Q: The target is a DUF385 domain-containing protein from Nocardia stercoris, possibly just one domain of it: MRIQRAANWVVTRLLRSPLAGGPGRSLILLHVVGRKSGKKYDVPVAYVRDGDELVIGSPFGWMRNLRTGEPLAVHYLGRPHTADVVVHTAADAVAADYTVICRGNKQFASFNNIRLDATGNPDTGDLRAAWELGARSARLRIR

The starting binder is a nanobody, numbered sequentially along its chain: QVQLVESGGGLVQPGRSLRLSCAASGYITEHFEMAWYRQAPGKQRELVASILGNDYTDYADSVKGRFTISRDNGKNTVYLQMNSLKPEDTAVYYCNVSFLGYWGQGTQVTVSS

Here is the predicted structure of the unmutated complex.
């Protein structure tokens, strides 16, 4: 799939609209604040629902800006919300969350170099390797 | 429609430098986290560096102090400055927008005497 300037603009505006979460998309827009600058960033991330929680994961620096117990402004299904956040950094907790995400999103597994077996379960060695390379996870509870 | 085009790879001697470029369409570099990955033959693709705005850069331990990620939003381009190159840095280098999960063809970097 190709990304164009117009497509990037449209994705951001769709995530702020009631049409967010349309067919084939499970994206939430996080409103992340830079801890040094105070600058606001809009970060689209894939999520998988697990009961009342949305599970996300990333090895990237914005993920380290999230804090357990600090509410996070989001756009979820096109509407502004505040989410309660629990961040996981320990290997077993991250592996458990990544297992949920990988079972619910094969593209996420492929992007993160996590092989799935015939039943859709992620390879435990690949999960550990992802964690060693900086993978973190969070669980969001939308208020 | 063109998403991401990596360039700047080549064959260099150990200790030399290369600068990789990732030209993107739209306002990608200003609004989204951008990253460089690399994949050596027979190895899994690994994260090398990432950048979000002016606040966050991050590096794999193996490249800290040698590589620098940067961006020029006016040109919608992300760069990877690679100094003090080692044979272990030999790989195809890919740039990516983290949430989209797509890969281009990459650019080959070969460090060999």
């Amino acid at each position: 799939m190709r990304i164009q300037r117009a497509a990037n603009w449209v994705v951001t505006r769709l995530l702020r609209s009631p049409l967010a979460g349309g067919p084939g998309r499970s994206l939430i827009l996080l409103h992340v604040v830079g801890r040094k600058s105070g600058k606001k960033y809009d970060v689209p991330v894939a999520y998988v629902r697990d009961g009342d929680e949305l599970v996300i994961g990333s090895p990237f620096g914005w993920m380290r800006n999230l804090r357990t117990g600090e509410p996070l402004a989001v756009h979820y299904l096109g509407r502004p919300h505040t989410a309660d956040v629990v961040v996981h950094t320990a290997a077993d907790a991250v592996a458990a969350d990544y297992t949920v995400i990988c079972r619910g999103n094969k593209q996420f597994a492929s992007f993160n170099n996590i092989r799935l077996d015939a039943t859709g379960n992620p390879d435990t060695g690949d999960l550990r390797a992802a964690w060693e390379l900086g993978a973190r996870s969070a669980r969001l509870r939308i208020r | 429609q063109v998403q991401l085009v990596e360039s700047g790879g080549g064959l260099v001697q150990p200790g030399r430098s290369l600068r990789l470029s990732c030209a993107a369409s739209g306002y990608i570099t200003e609004h989204f986290e951008m990253a460089w990955y690399r994949q050596a033959p027979g190895k899994q693709r690994e994260l090398v560096a990432s950048i979000l705005g002016n606040d966050y850069t991050d590096y794999a331990d193996s490249v800290k102090g040698r590589f620098t990620i940067s961006r020029d939003n006016g040109k919608n381009t992300v760069y990877l400055q690679m100094n003090s190159l080692k044979p272990e840095d030999t790989a195809v280098y890919y740039c990516n927008v983290s949430f989209l999960g797509y890969w281009g063809q990459g650019t080959q970097v070969t460090v060999s005497s």

Where do they meet?

A: Target F60, on a loop, lies against binder E33, A35, L47, S50 and S98. The binder's CDR2 covers target strand residue Y41 and helical W62, R64 and N65. Its CDR3 reaches target P44 and, with the framework, F111. Every structure and binding effect here, however plausible, is computed rather than measured.

Q: Is any binding penalty predicted from G53M?

A: Yes, a penalty. Binder G53 in CDR2 only grazes target Y41, and with methionine there the mutant has no reliable pose. The loop may need glycine's small size or backbone freedom.

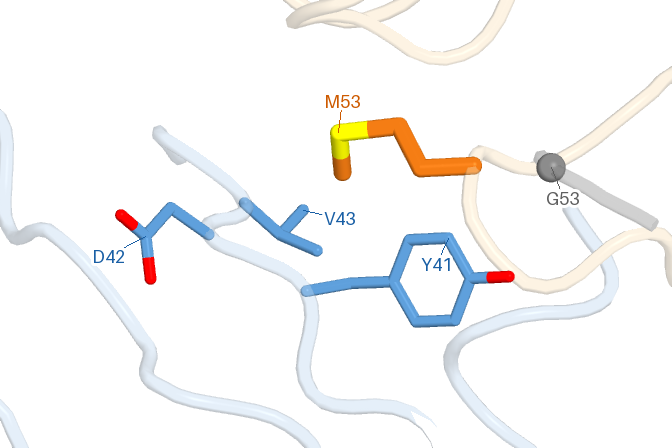
G53M near target Y41, D42 and V43, with the old side chain gray, the new one orange and target residues blue. These views use one predicted model apiece and draw its polar contacts as dashes; only those that persist from model to model count as bonds in the text.

Q: Is it correct that D58S+S98T is predicted to outperform the incumbent, meaning the best design so far?

A: Incorrect; performance is on par. Binder 58 in CDR2 trades its salt bridge with target R64 for a hydrogen bond to the G61 backbone, while T98 in CDR3 rests on target F60 as serine does. The pose shifts, and binder D55 gains target K39 but loses S37. These exchanges may cancel out. The starting design stays.

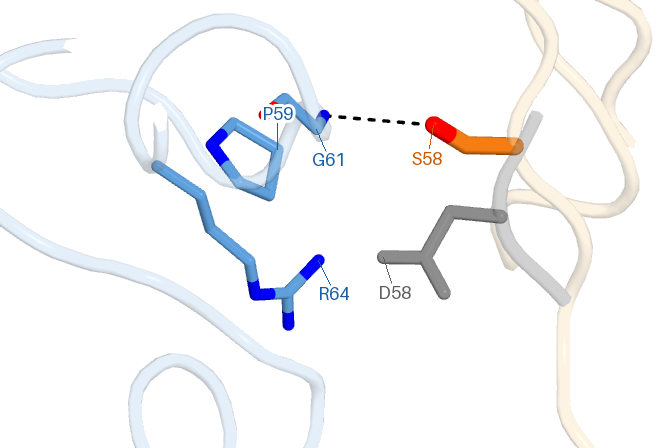
D58S beside target P59, G61 and R64.

Q: True or false: D55T would boost predicted affinity.

A: False; it goes down. Binder D55 in CDR2 lies against target G34 and Y41 and hydrogen bonds to S37 and Y41. Threonine is uncharged and branches near the backbone, so it probably cannot reproduce that network, though the mutant's pose is too uncertain to tell.

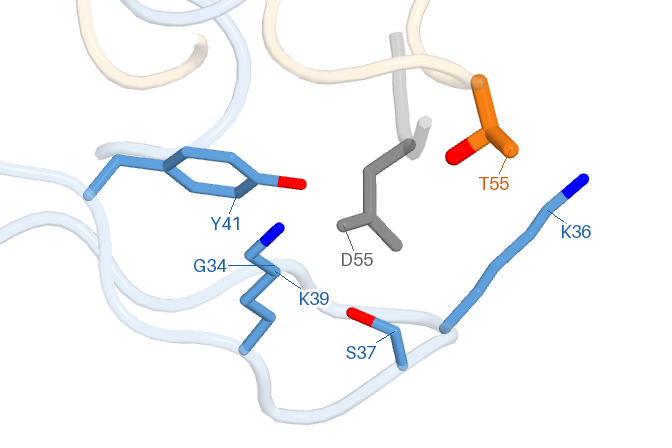
D55T laid onto the incumbent's pose, near target G34, S37, K39 and Y41.

Q: Does A35S+G53V retain less predicted affinity than the incumbent?

A: Yes, less, and no dependable pose emerges. Serine puts a polar group where binder A35 in CDR1 meets target F60, and valine adds bulk near target Y41. Either could be responsible, although the result agrees with G53M in suggesting little room at 53.

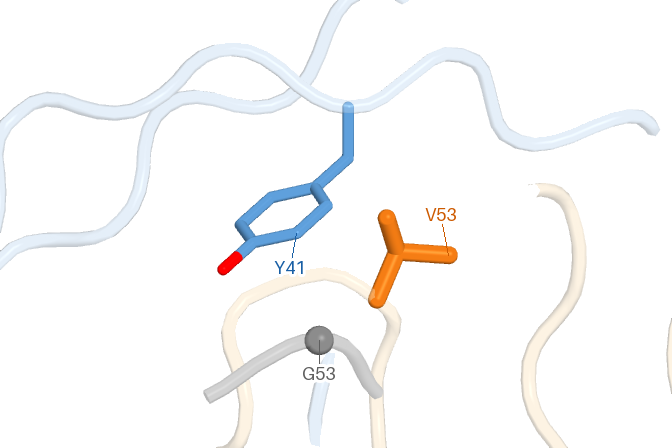
G53V laid onto the incumbent's pose, beside target Y41.

Q: Is the modelled interaction likely to be reinforced by Y56H+G101D?

A: No, likely undermined. Binder Y56 in CDR2 lies against target G34 and N65 and hydrogen bonds to the latter, while G101 in CDR3 just brushes target Q107. Histidine shortens the reach of one and aspartate adds charge at the other, but the mutant cannot be placed with confidence, and their effects cannot be separated.

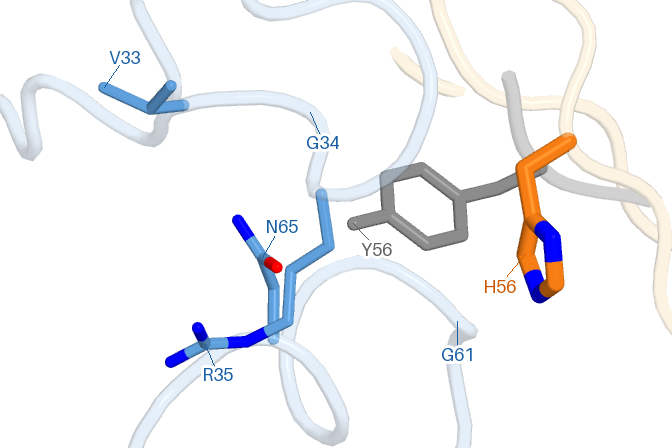
Y56H laid onto the incumbent's pose, near target G34, G61 and N65.

Q: Any predicted binding penalty from F99P?

A: None; it's a large bonus, and this mutant becomes the incumbent. Binder F99 in CDR3 rests on target P44, whereas proline meets both P44 and V45. The pose shifts: binder L52 reaches target V43, D55 forms a salt bridge with K39, and Y56 hydrogen bonds to the G61 backbone. Some contacts go, including binder Y37 with target F111 and N54 with Y41. Proline's compact, rigid ring may shape CDR3 so that the whole face seats better.

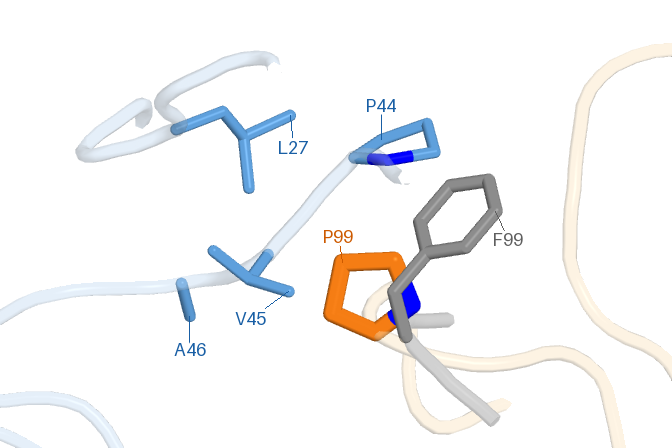
F99P beside target L27, P44, V45 and A46.

Q: Is it correct that adding E33Q is predicted to outperform the incumbent?

A: Correct; it does, and is carried forward. Binder 33 in CDR1 keeps its contact with target F60 but loses its hydrogen bond to W62, so the contacts alone don't explain the gain. Plausibly, a neutral amide costs less to bury beside these aromatic rings than a charged carboxylate.

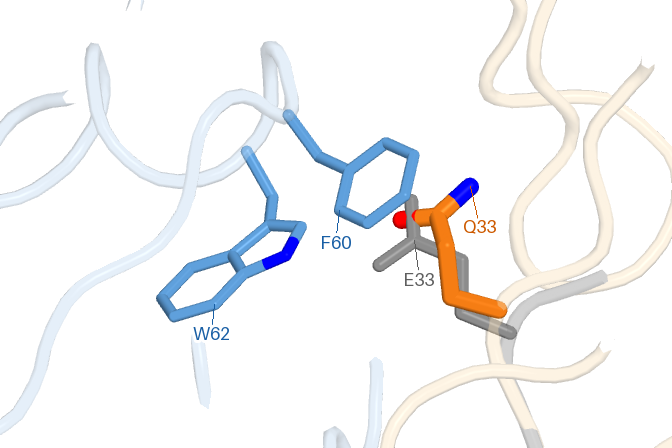
E33Q beside target F60 and W62.

Q: True or false: D55G would raise the computed affinity.

A: False; it falls. Binder D55 now has a salt bridge with target K39 and a hydrogen bond to Y41, and glycine holds neither. The pose shifts, and new contacts, such as binder N54 with target Y41, apparently don't compensate. Together with D55T, this suggests the carboxylate matters.

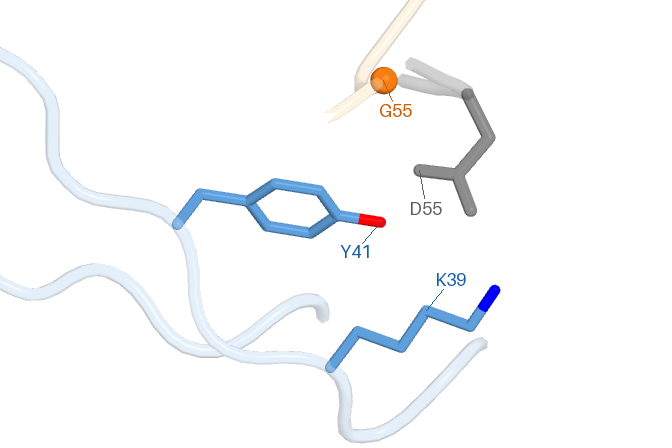
D55G beside target K39 and Y41.

Q: Does G101F+Y102R retain less predicted affinity than the incumbent?

A: No, it holds more, and both substitutions join the incumbent. In CDR3, binder G101 only skims target F111, whereas phenylalanine nestles against A46, Q107, F108 and F111. Binder Y102 has no lasting contact, and arginine merely grazes target L19 and F111. Elsewhere, binder Y37 gains target F60 and W103 hydrogen bonds to the F111 backbone, while a few contacts go, including S98 with F60. Filling a largely hydrophobic patch is a likely explanation, but neither substitution is tested alone.

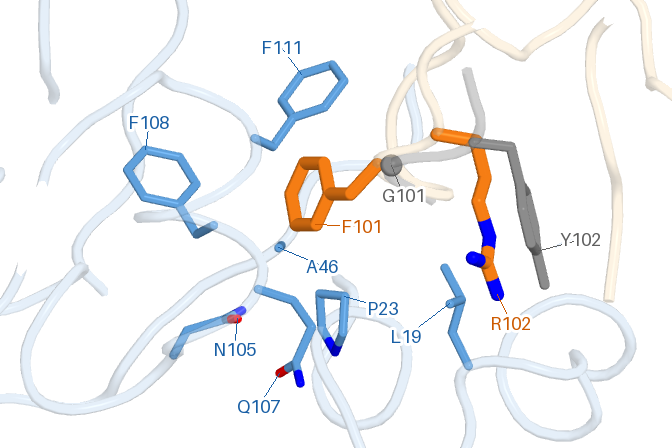
G101F+Y102R near target L19, A46, Q107, F108 and F111.

Q: Is F101S+R102I likely to reinforce the modelled interaction?

A: No, likely to undermine it. Binder S101 still meets target Q107 and F111 but not A46 or F108, and I102 makes no lasting contact. Binder H31 also loses target P44. This fits a need for a large nonpolar side chain at 101, though the loss of arginine may contribute.

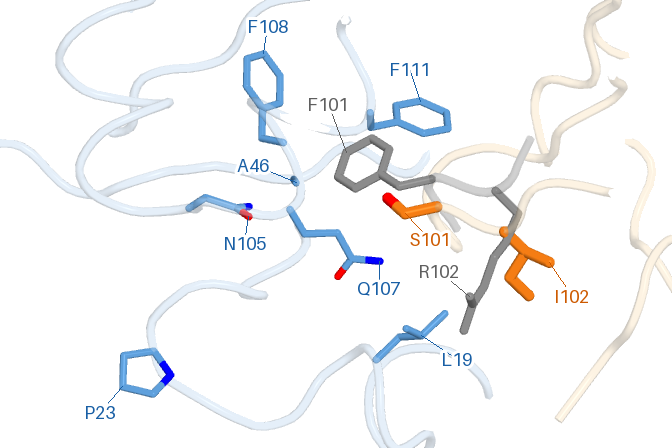
F101S+R102I near target L19, A46, Q107, F108 and F111.

Q: Does Y56Q carry any predicted binding penalty?

A: Yes, it does. Binder Y56 lies against target Y41, G61 and W62, with hydrogen bonds to N65 and the G61 backbone. Glutamine keeps Y41 and W62 but makes neither bond. Tyrosine seems to suit this spot because it offers a broad ring and a well-placed polar group together.

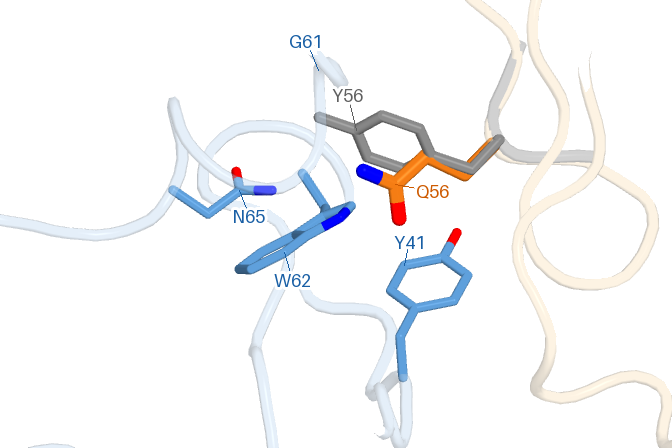
Y56Q among target Y41, G61, W62 and N65.

Q: Is it correct to expect L100Y to outperform the incumbent in binding?

A: Incorrect; it is predicted to underperform. Binder L100 in CDR3 has no persistent target contact, and tyrosine only brushes target Q107. The contacts don't account for the decline; perhaps the larger ring disturbs the loop between binder P99 and F101.

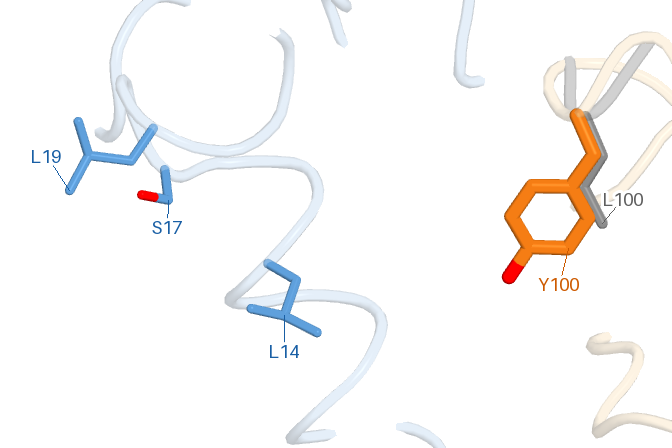
L100Y near target L14, S17 and L19.

Q: True or false: L100I would improve predicted affinity.

A: False; it stays about level, so leucine remains. Neither side chain engages the target steadily, and an aliphatic residue of the same size presumably leaves the loop much as it is.

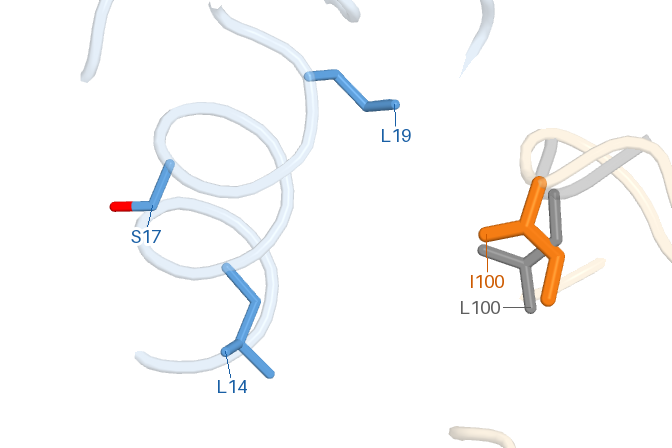
L100I near target L14, S17 and L19.

Q: Is Y56K+L100V predicted to retain less affinity than the incumbent?

A: Yes, it retains less. Binder K56 keeps target Y41 but loses the tyrosine's other contacts, and brings a positive charge close to target R64. Binder V100 gains a backbone hydrogen bond to target Q107. Given Y56Q, the lysine is the likelier cause, but this pair doesn't isolate it.

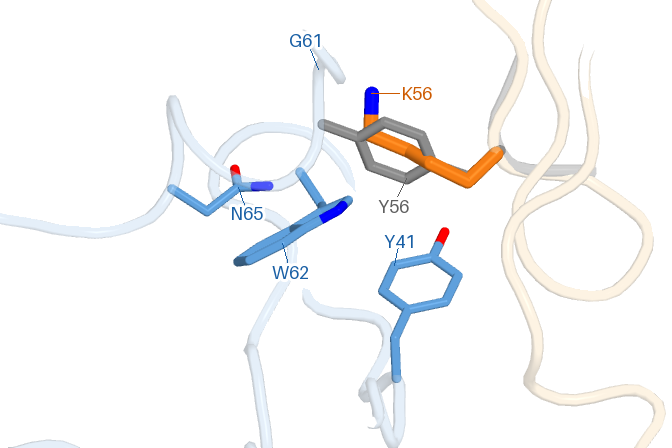
Y56K among target Y41, G61, W62 and N65.

Q: Is D58E likely to reinforce the computed interaction?

A: No, likely to leave it as is. The longer acid keeps the salt bridge with target R64 and adds a hydrogen bond to the G61 backbone. Binder T29 gains target V11, but L47 loses F60, so the changes may offset each other. Aspartate stays.

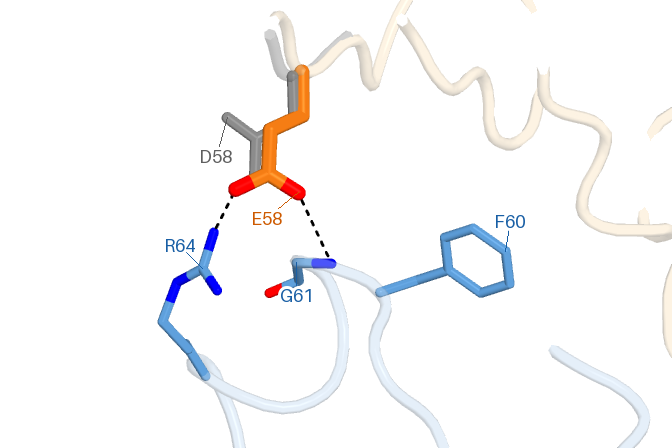
D58E beside target F60, G61 and R64.

Q: Any binding penalty expected from Y27T?

A: Yes, a penalty is predicted. Binder Y27 in CDR1 has no stable target contact in the incumbent. Threonine touches target A7, and binder T29 and F32 also gain contacts near the target's N-terminus, so the contacts don't explain the result. Tyrosine may help support the shape of CDR1.

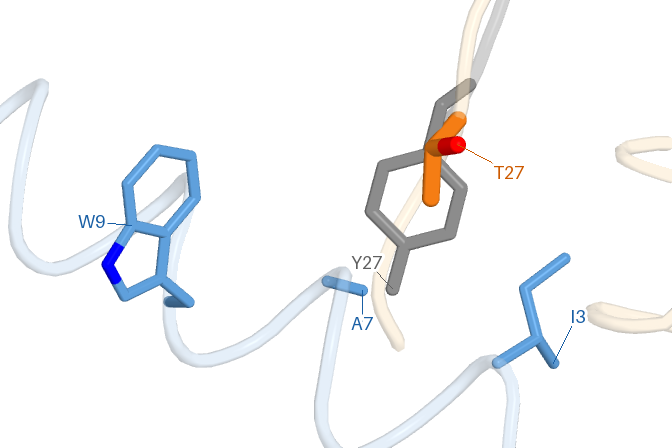
Y27T near target I3, A7 and W9.

Q: Is it correct that A35Y+D58Y outperforms the incumbent in predicted binding?

A: Incorrect; it underperforms by a wide margin. Binder Y35 reaches target F111 as well as F60, and Y58 gives up the R64 salt bridge to lie on F60. The pose shifts, separating binder Y37 from target F60 and H31 from P44, and breaking the Y56 hydrogen bond to G61. The added rings may crowd F60. Losing the salt bridge seems an insufficient explanation, since D58S+S98T loses it and stays level.

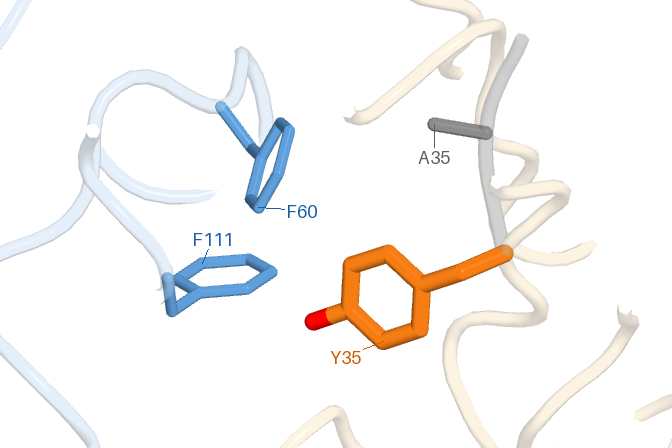
A35Y beside target F60 and F111.

Q: True or false: Q33Y+P99Y would boost the modelled affinity.

A: False; it drops sharply. Binder Y33 adds target W62 to its F60 contact, and Y99 meets target L27 and P44 as proline does. But the pose shifts: binder H31 loses target D42 and P44, and Y37 moves from F60 to F111. Restoring an aromatic residue at 99 may undo the benefit of F99P, though bulk at 33 could also hurt.

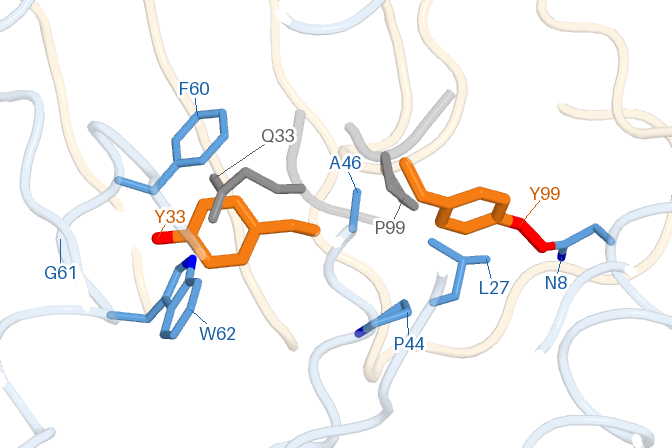
Q33Y+P99Y near target L27, P44, F60 and W62.

Q: Which design is best overall?

A: The one carrying E33Q+F99P+G101F+Y102R, which has a confidently modelled interface and is predicted to bind far better than the start: QVQLVESGGGLVQPGRSLRLSCAASGYITEHFQMAWYRQAPGKQRELVASILGNDYTDYADSVKGRFTISRDNGKNTVYLQMNSLKPEDTAVYYCNVSPLFRWGQGTQVTVSS

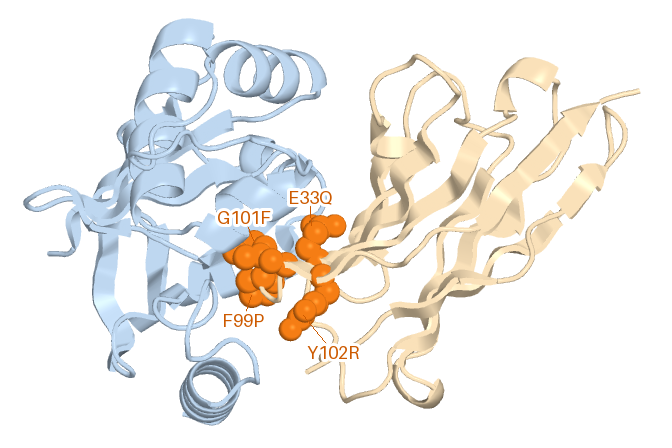
The final complex, with the target pale blue, the binder pale orange and side chains that differ from the start as orange spheres.

Q: What does this target want from a binder?

A: The predictions favor a close fit around target F60, supplied by binder Q33, A35, Y37, L47 and S50, with a neutral amide preferred over an acid at 33. In CDR3 they favor compact proline at 99 against target L27 and P44, and phenylalanine at 101, introduced alongside R102, against target A46, Q107, F108 and F111. Binder N96 and W103 also cover F111, while H31 and F32 meet P44.

In CDR2 they favor L52 against target Y41, V43 and W62, glycine at 53, aspartate at 55 for target K39 and Y41, and tyrosine at 56 for its ring and its hydrogen bonds to G61 and N65. Either acid serves at 58, opposite target R64.

They argue against bulk at binder 53, tyrosine at 100, threonine at 27, and replacing D55 or Y56. On the evidence of paired substitutions, they also discourage extra aromatic rings around target F60 and positive charge near target R64. Added contacts alone are a poor guide when they come at the expense of this fit.